The target is a winged helix DNA-binding domain-containing protein from Pseudonocardiaceae.

Target sequence: MTDDERRALRHAAEGAVLFHSGLWGVPTGFLWAGPDGGPAGRVPQWVTEALTVLERRGLVVFRVVLGTKDVAVRVTEAGLRALGRKNTA

Starting antibody Fv, numbered sequentially along its heavy (H:) and light (L:) chains: VH: EVQLVQSGAEVKKPGASVKVSCKASGYDFDDYSMHWVRQAPGQGLEWIGYILPLDGLATYRRKFQGRVTMTADTSTSTVYMELSSLRSEDTAVYYCARDPDLDLGLYGFAYWGQGTLVTVSS VL: DVQVTQSPSSLSASVGDRVTITCRSSQSVSDSNYGNDLSWYLHKPGKAPQLLIYEVSTRASGVPDRFSGSGSGTDFTLTISSLQPEDFATYYCQQRYFTSRTFGQGTKVEIK

Backbone model:
């Protein structure tokens, strides 16, 4: 797991990440979650790339619900175990 | 052992700013979020927000947005919380509290600083 | 904003009594965001708060088994099965919802 992937996974574990399934004129993608659970802007590209890898590896999960509300990006049990292991020399 | 040691008490006038420090030891500072919680006299606990030292990103409760800034200094393992435009209702004991170990899930605050009294008086 | 309300605000009890404190949240803990992330704290004057219960019902390390947590949805309970002299304190529930944490207003437990 790269440093960027670990950072992104840590933010997801805090409840800070939403997935936007798409509304008219708005592309799908990941958003920051505000403290009330509402969207707080698009994540940077490095976060998008990291989350894409993490989802492929089964470390995060989210439901894709077309044309509705943003959904939480959840960390899986495997993702939580990965966060507990430090990548040290 | 995990230890969180905060700076000493502060007396401030309305309109000023205060910056409280929380020095961490006994764990890998970058890996855990640091939260701030306050308690005004006769009141309950109130969460202010948190910072993740790994990337310096912070999240604040809406009522504090615009007045609070959290920063982290990895070289000294210290988190700072600065509250500006102080009012008398900001008089409180301010605590730093560490996020728990994530391999055990996301749990409540297991480690707390000793508290810092901030008094705002004219 | 998530709102969390505790009941009662205070109570008086004798050593050995069973004490029950309730916590009600405006947002369900079982919503699809992060599940059962509700915790309970003990707070004594002049000391930092102490974590008692996390994830609704799991005792933190070193917490005696007389403390138990239960509940689901929006309604949660802390129970002290046999109150001890060291249990005089104010008790807080706390709910996590996305990145936010919200404490209840507290329940003060006093000895008769």
């Amino acid at each position: 797991m790269t440093d960027d992937e670990r950072r992104a996974l840590r933010h997801a574990a805090e409840g800070a990440v939403l997935f936007h399934s798409g509304l008219w004129g708005v592309p799908t993608g990941f958003l920051w979650a505000g403290p009330d659970g509402g969207p707080a802007g698009r994540v940077p590209q490095w976060v998008t790339e990291a989350l894409t890898v993490l989802e492929r590896r089964g470390l995060v999960v989210f439901r894709v619900v077309l044309g509705t509300k943003d959904v939480a990006v959840r960390v899986t049990e495997a993702g939580l175990r990965a966060l507990g292991r430090k990548n040290t020399a | 052992e995990v230890q969180l040691v905060q700076s000493g008490a502060e007396v401030k006038k309305p309109g000023a700013s205060v910056k409280v420090s929380c020095k961490a030891s006994g764990y890998d500072f970058d890996d855990y979020s640091m939260h701030w919680v306050r308690q005004a006299p006769g009141q309950g606990l109130e969460w202010i927000g948190y910072i993740l030292p790994l990337d310096g990103l912070a999240t604040y409760r809406r009522k504090f947005q615009g007045r609070v800034t959290m920063t982290a200094d990895t070289s000294t393992s210290t988190v700072y919380m600065e509250l500006s435009s102080l009012r008398s209702e900001d008089t409180a004991v301010y605590y730093c509290a560490r996020d728990p170990d994530l391999d055990l899930g996301l749990y409540g605050f297991a480690y707390w600083g000793q508290g810092t009294l901030v008094t705002v008086s004219s | 904003d998530v709102q969390v309300t505790q009941s009662p605000s205070s109570l008086s009890a004798s050593v050995g009594d069973r004490v029950t404190i309730t916590c009600r949240s405006s947002q369900s803990v079982s919503d699809s965001n992060y599940g059962n992330d509700l915790s309970w704290y003990l707070h004594k004057p002049g000391k930092a708060p102490q974590l008692l219960i996390y994830e609704v019902s799991t005792r933190a390390s070193g917490v005696p088994d007389r403390f138990s947590g239960s509940g689901s949805g929006t309604d949660f309970t802390l129970t002290i099965s046999s109150l001890q002299p060291e249990d005089f304190a104010t008790y807080y529930c706390q709910q996590r919802y996305f990145t936010s944490r919200t404490f209840g207003q507290g329940t003060k437990v006093e000895i008769k």

All structures and effects on binding are model predictions, and none has been measured.

## Mutant 1

With H:D31->Y, H:L52->R and H:D99->N, predicted binding is far weaker than for the starting design, which remains the running best. Originally, H:D31 in CDR-H1 forms salt bridges with target R6 and K86, H:L52 in CDR-H2 rests against target R10 and H11, and H:D99 in CDR-H3 lies near the like-charged target E14.

The mutant cannot be placed reliably, so its contacts are unknown. Removing an acid and adding an arginine beside basic target residues plausibly spoils the charge match, but no single mutation can be blamed.

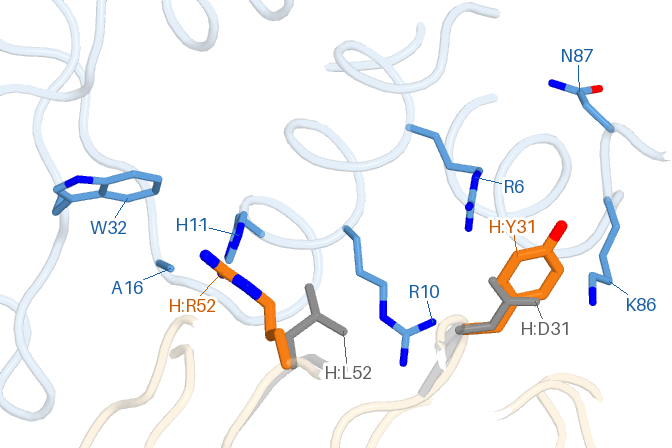
H:D31->Y and H:L52->R are overlaid on the earlier pose near target R6, R10, H11 and K86, with old side chains gray, new ones orange and target residues blue. Only one of the repeated predictions is pictured each time, with dashes for its possible hydrogen bonds; the text follows the consensus of the predictions, so the two can differ.

## Mutant 2

H:D55->L with L:T99->E is predicted to impair binding severely. In the running best, H:D55 in CDR-H2 hydrogen-bonds to target H11, and L:T99 in CDR-L3 sits against target A16. Leucine cannot make that hydrogen bond, and glutamate brings length and charge next to a small nonpolar residue. Either could be costly, though the mutant's pose is too uncertain to tell.

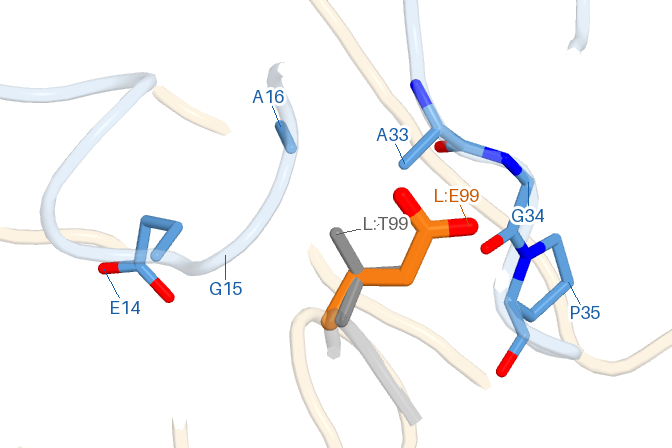
L:T99->E is overlaid on the earlier pose beside target G15, A16, A33 and G34.

## Mutant 3

The combination of H:D99->I, L:Y97->Q and L:R101->Y ranks lower than the running best. Isoleucine removes the acid near target E14, while tyrosine at L:101 gives up a salt bridge to that same glutamate. L:Q97 only grazes target P35, where the tyrosine lay against target D36. The two CDR-L3 losses may outweigh any benefit, including a new contact between H:L106 and target L80.

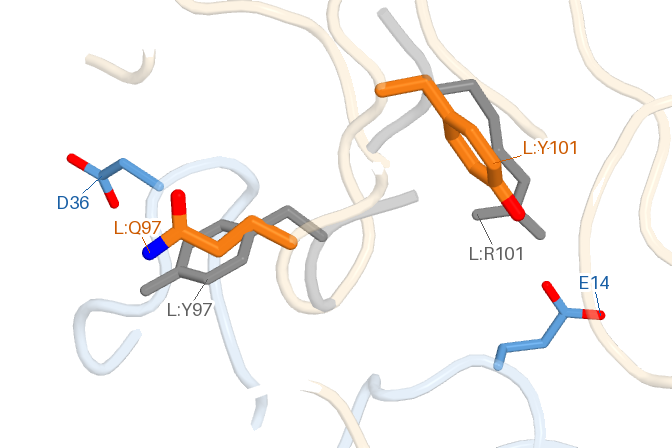
L:Y97->Q and L:R101->Y are shown with target E14 and D36.

## Mutant 4

With H:D103->E, L:Y34->V and L:G35->N, predicted affinity rises, and this mutant becomes the running best. In CDR-L1, valine loses the tyrosine's hydrogen bonds to the backbone of target A12 and V73. L:N35 takes over its contact with target G15, from a position where glycine had no stable partner. H:103 stays at the fringe with either acid.

Elsewhere, L:N33 meets target V71 and H:Y107 engages target A13, while the salt bridge from L:R101 to target E14 disappears. A better-seated CDR-L1 could explain the gain, although the three effects are not separated.

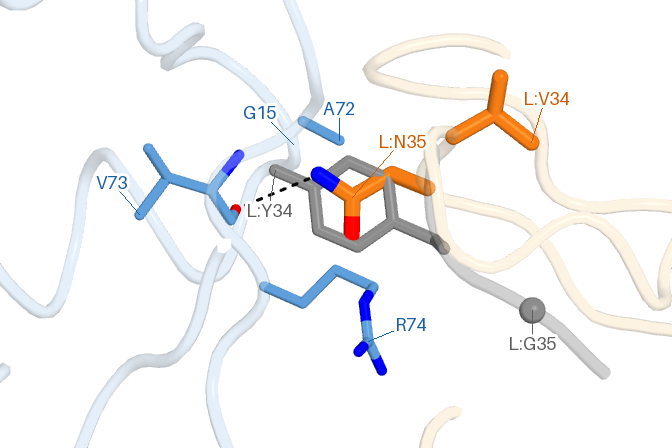
L:Y34->V and L:G35->N are shown near target G15, A72, V73 and R74, with the old binder overlaid on the new pose.

## Mutant 5

H:L57->Y and L:F98->N together are predicted to strengthen binding, and both are carried forward. The larger ring at H:57 keeps the contact with target H11 and also reaches W32. At L:98, phenylalanine's broad contact with target L18, A33, G37 and A72 narrows to G37, now with a hydrogen bond to its backbone.

L:R96 also replaces H:Y107 in bonding to the backbone of target A13. Added aromatic surface, a better polar fit of CDR-L3, or both may be responsible.

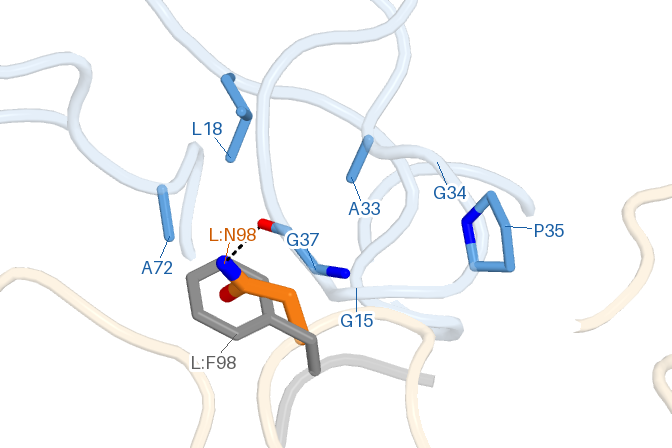
L:F98->N is shown among target L18, A33, G37 and A72.

## Mutant 6

H:S33->D with H:D99->N leaves predicted binding about the same, and neither is kept. H:N99 turns a like-charge encounter with target E14 into a hydrogen bond, while H:D33 does the reverse in CDR-H1. An acid still lies beside the glutamate, so the two effects may cancel.

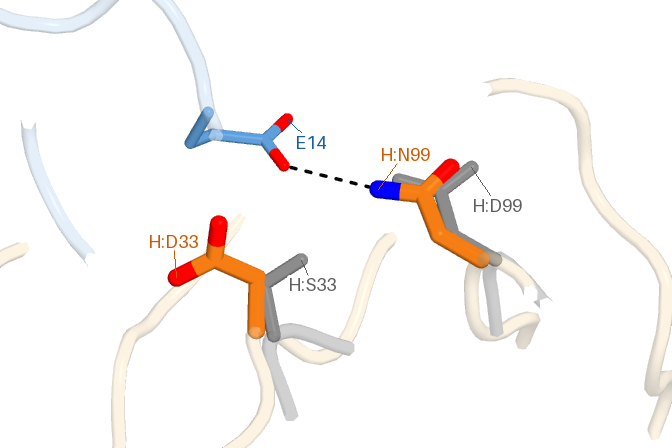
H:S33->D and H:D99->N are shown around target E14.

## Mutant 7

The reversion L:V34->Y ranks about level with the running best, so valine stays. Valine bonds to target R74 through its own backbone, whereas the restored tyrosine leans on target K69 instead of its original partners. This suggests that valine itself was not the main source of the gain in mutant 4.

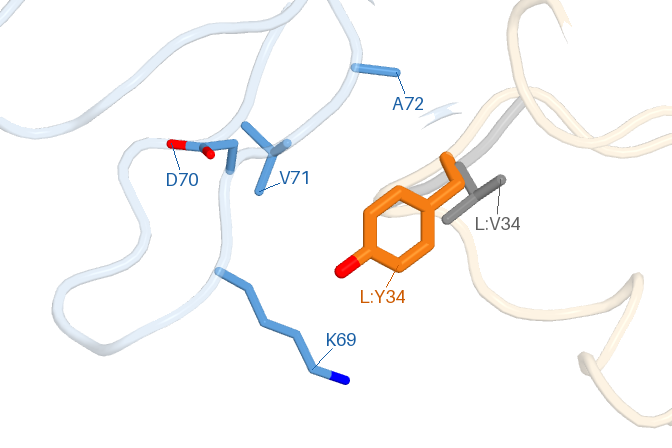
L:V34->Y is shown beside target K69, D70, V71 and A72.

## Mutant 8

After H:L102->F, H:Y107->W and L:D31->G, predicted affinity falls. The larger CDR-H3 side chains turn glancing contacts into closer ones, H:F102 with target R10, A13 and L83, and H:W107 with target L80.

L:31 has no persistent target contact before or after, yet nearby L:N33 and L:V34 lose their hold on target V71, A72 and R74. Glycine may loosen CDR-L1, or the added bulk may shift the binder.

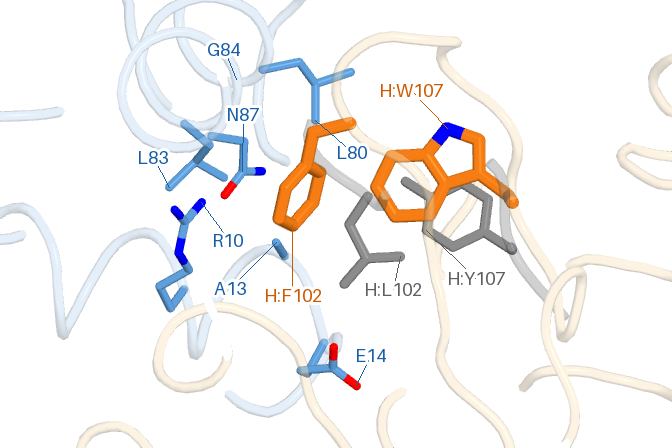
H:L102->F and H:Y107->W are shown with target R10, A13, L80 and L83.

## Mutant 9

H:Y57->F, L:V34->P and L:T99->V make little difference to predicted affinity and are not retained. Phenylalanine still touches target H11 and W32, suggesting that the hydroxyl is dispensable. Proline, which has no backbone NH, trades the hydrogen bond to target R74 for packing. L:V99 keeps the main-chain bond to target G15 but loses threonine's bond to target G34. New contacts, including H:T59 with target P35, may compensate.

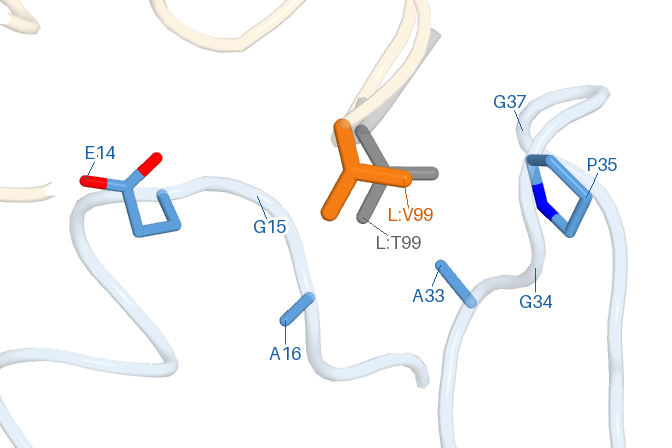
L:T99->V is shown beside target G15, A16, A33 and G34.

## Mutant 10

With H:L54->F, predicted binding is essentially unchanged, and leucine stays. Both side chains lie against target R7, so the ring finds no new partner for CDR-H2. H:D31 loses its salt bridge to target K86 without an evident net cost.

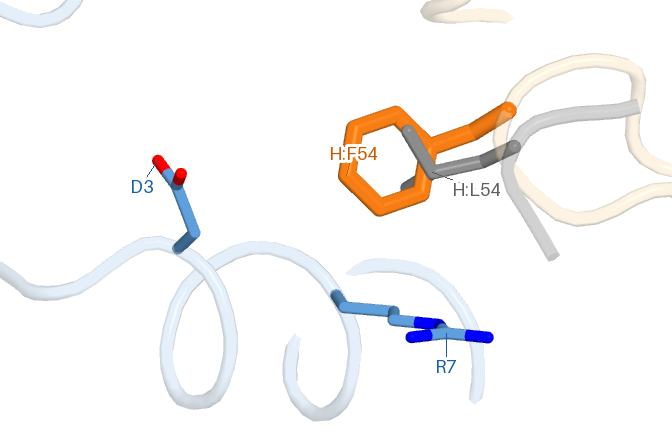
H:L54->F is shown near target D3 and R7.

## Mutant 11

H:D55->N is predicted to weaken binding sharply. Asparagine preserves the hydrogen bond to target H11, and the only contact lost is between H:E103 and target G84, which hardly explains so large a drop. Since the two side chains are similar in shape, the negative charge is probably what matters.

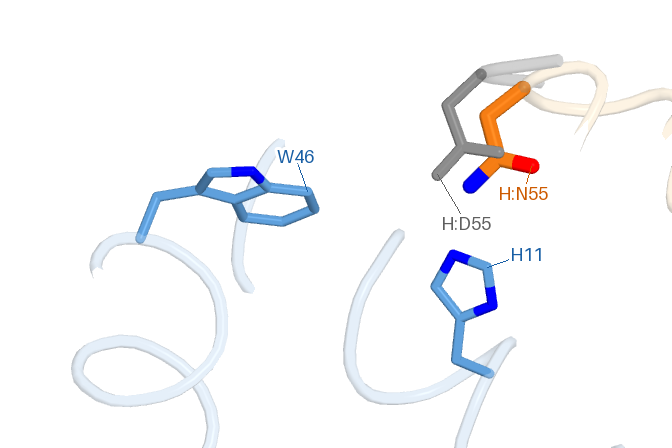
H:D55->N is shown with target H11 and W46.

## Mutant 12

H:D55->H ranks far lower than the running best. Histidine abandons the bond to target H11 and settles against target W46, and H:Y57 loses H11 as well. Leucine, asparagine and histidine all lack aspartate's charge, consistent with a need for an acid here, though leucine was not tested alone.

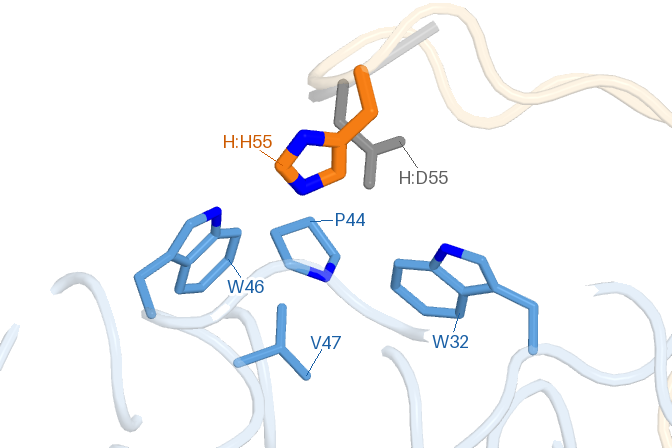
H:D55->H is shown near target W32, P44, W46 and V47, with the old binder overlaid on the new pose.

## Mutant 13

For H:L102->I with L:N98->G, predicted binding is much weaker. Isoleucine makes firmer contact with target R10 than leucine did, but glycine loses the hydrogen bond and packing with target G37. Its neighbors also let go, L:Y97 of target G37 and L:T99 of its bond to target G15. A more flexible CDR-L3 is a plausible cause, although the isoleucine may contribute.

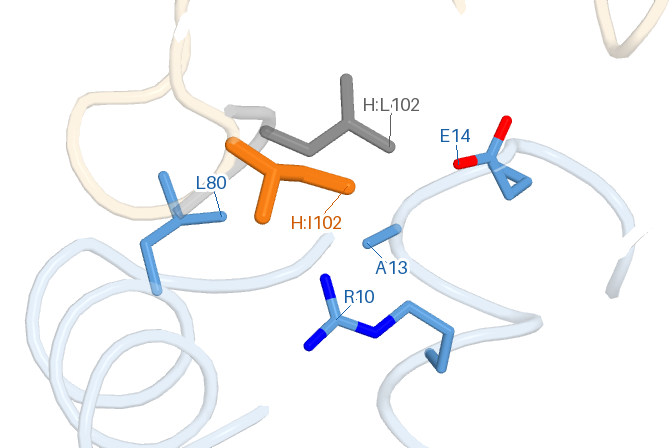
H:L102->I is shown among target R10, A13, E14 and L80.

## Mutant 14

H:Y107->R leaves predicted affinity about where it was and is not adopted. Tyrosine only brushes target A13, and arginine only brushes target L80. Such marginal contact probably explains why the added charge is tolerated.

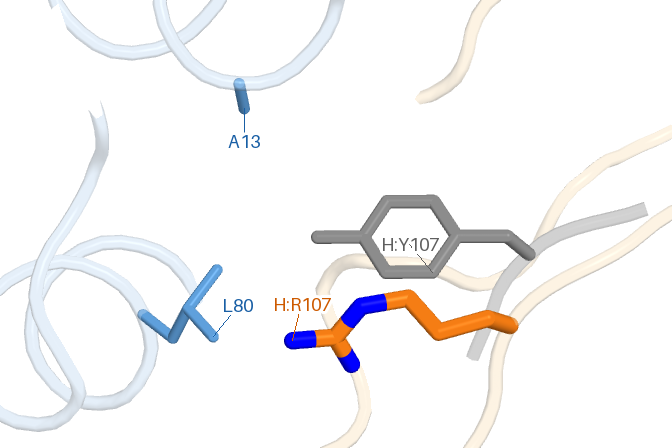
H:Y107->R is shown with target A13 and L80.

## Mutant 15

H:D99->I alone is predicted to improve binding and joins the running best. Isoleucine makes no lasting target contact, so the gain likely comes from removing repulsion with target E14. Mutants 1, 3 and 6 also removed this aspartate, but their accompanying mutations may have masked the benefit.

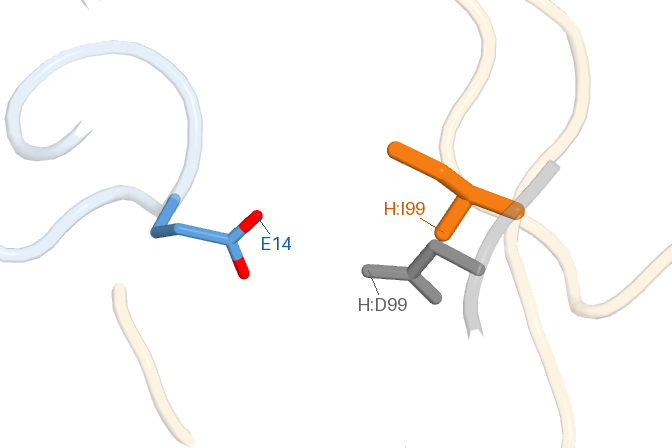
H:D99->I is shown with target E14.

## Final design

Mutant 15 is the overall best, with a confidently modelled interface and far stronger predicted binding than the start. It carries H:L57->Y, H:D99->I, H:D103->E, L:Y34->V, L:G35->N and L:F98->N.

Final sequence: VH: EVQLVQSGAEVKKPGASVKVSCKASGYDFDDYSMHWVRQAPGQGLEWIGYILPLDGYATYRRKFQGRVTMTADTSTSTVYMELSSLRSEDTAVYYCARIPDLELGLYGFAYWGQGTLVTVSS VL: DVQVTQSPSSLSASVGDRVTITCRSSQSVSDSNVNNDLSWYLHKPGKAPQLLIYEVSTRASGVPDRFSGSGSGTDFTLTISSLQPEDFATYYCQQRYNTSRTFGQGTKVEIK

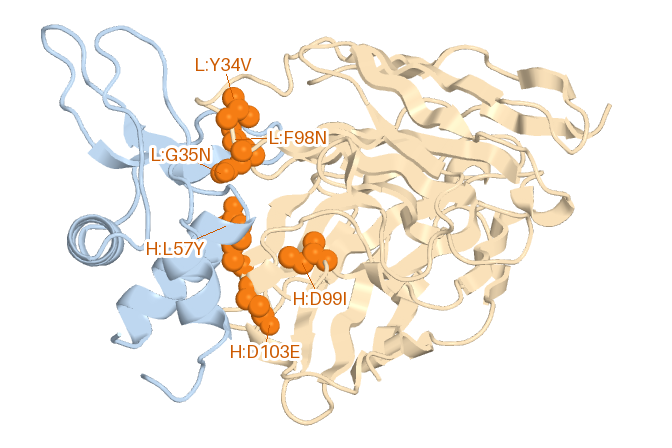
The final complex is shown with the target pale blue, the binder pale orange and the side chains that differ from the start as orange spheres.

## What the predictions favor

Along the target helix bearing R7, R10 and H11, the predictions most clearly favor aspartate at H:55. The best design also keeps an acid at H:31 and leucine at H:52, and has an aromatic ring at H:57, though none was tested alone. Around target E14, the preferred arrangement is a neutral hydrogen-bond donor at H:33 and an uncharged residue at H:99.

The light chain's modelled grip relies largely on the target's backbone. L:N33 and L:N35 bond to target A72 and V73, L:R96 to A13 and E14, L:N98 to G37, and L:T99 to G15 and G34. Apart from the arginine, compact polar side chains suit these positions.

H:54, H:107 and L:34 tolerate the single substitutions tried. The predictions argue against removing the charge at H:55 or placing an acid beside target E14. Less certainly, they disfavor arginine at H:52, glutamate at L:99, glycine at L:31 or L:98, and extra CDR-H3 bulk that comes with lost light-chain contacts.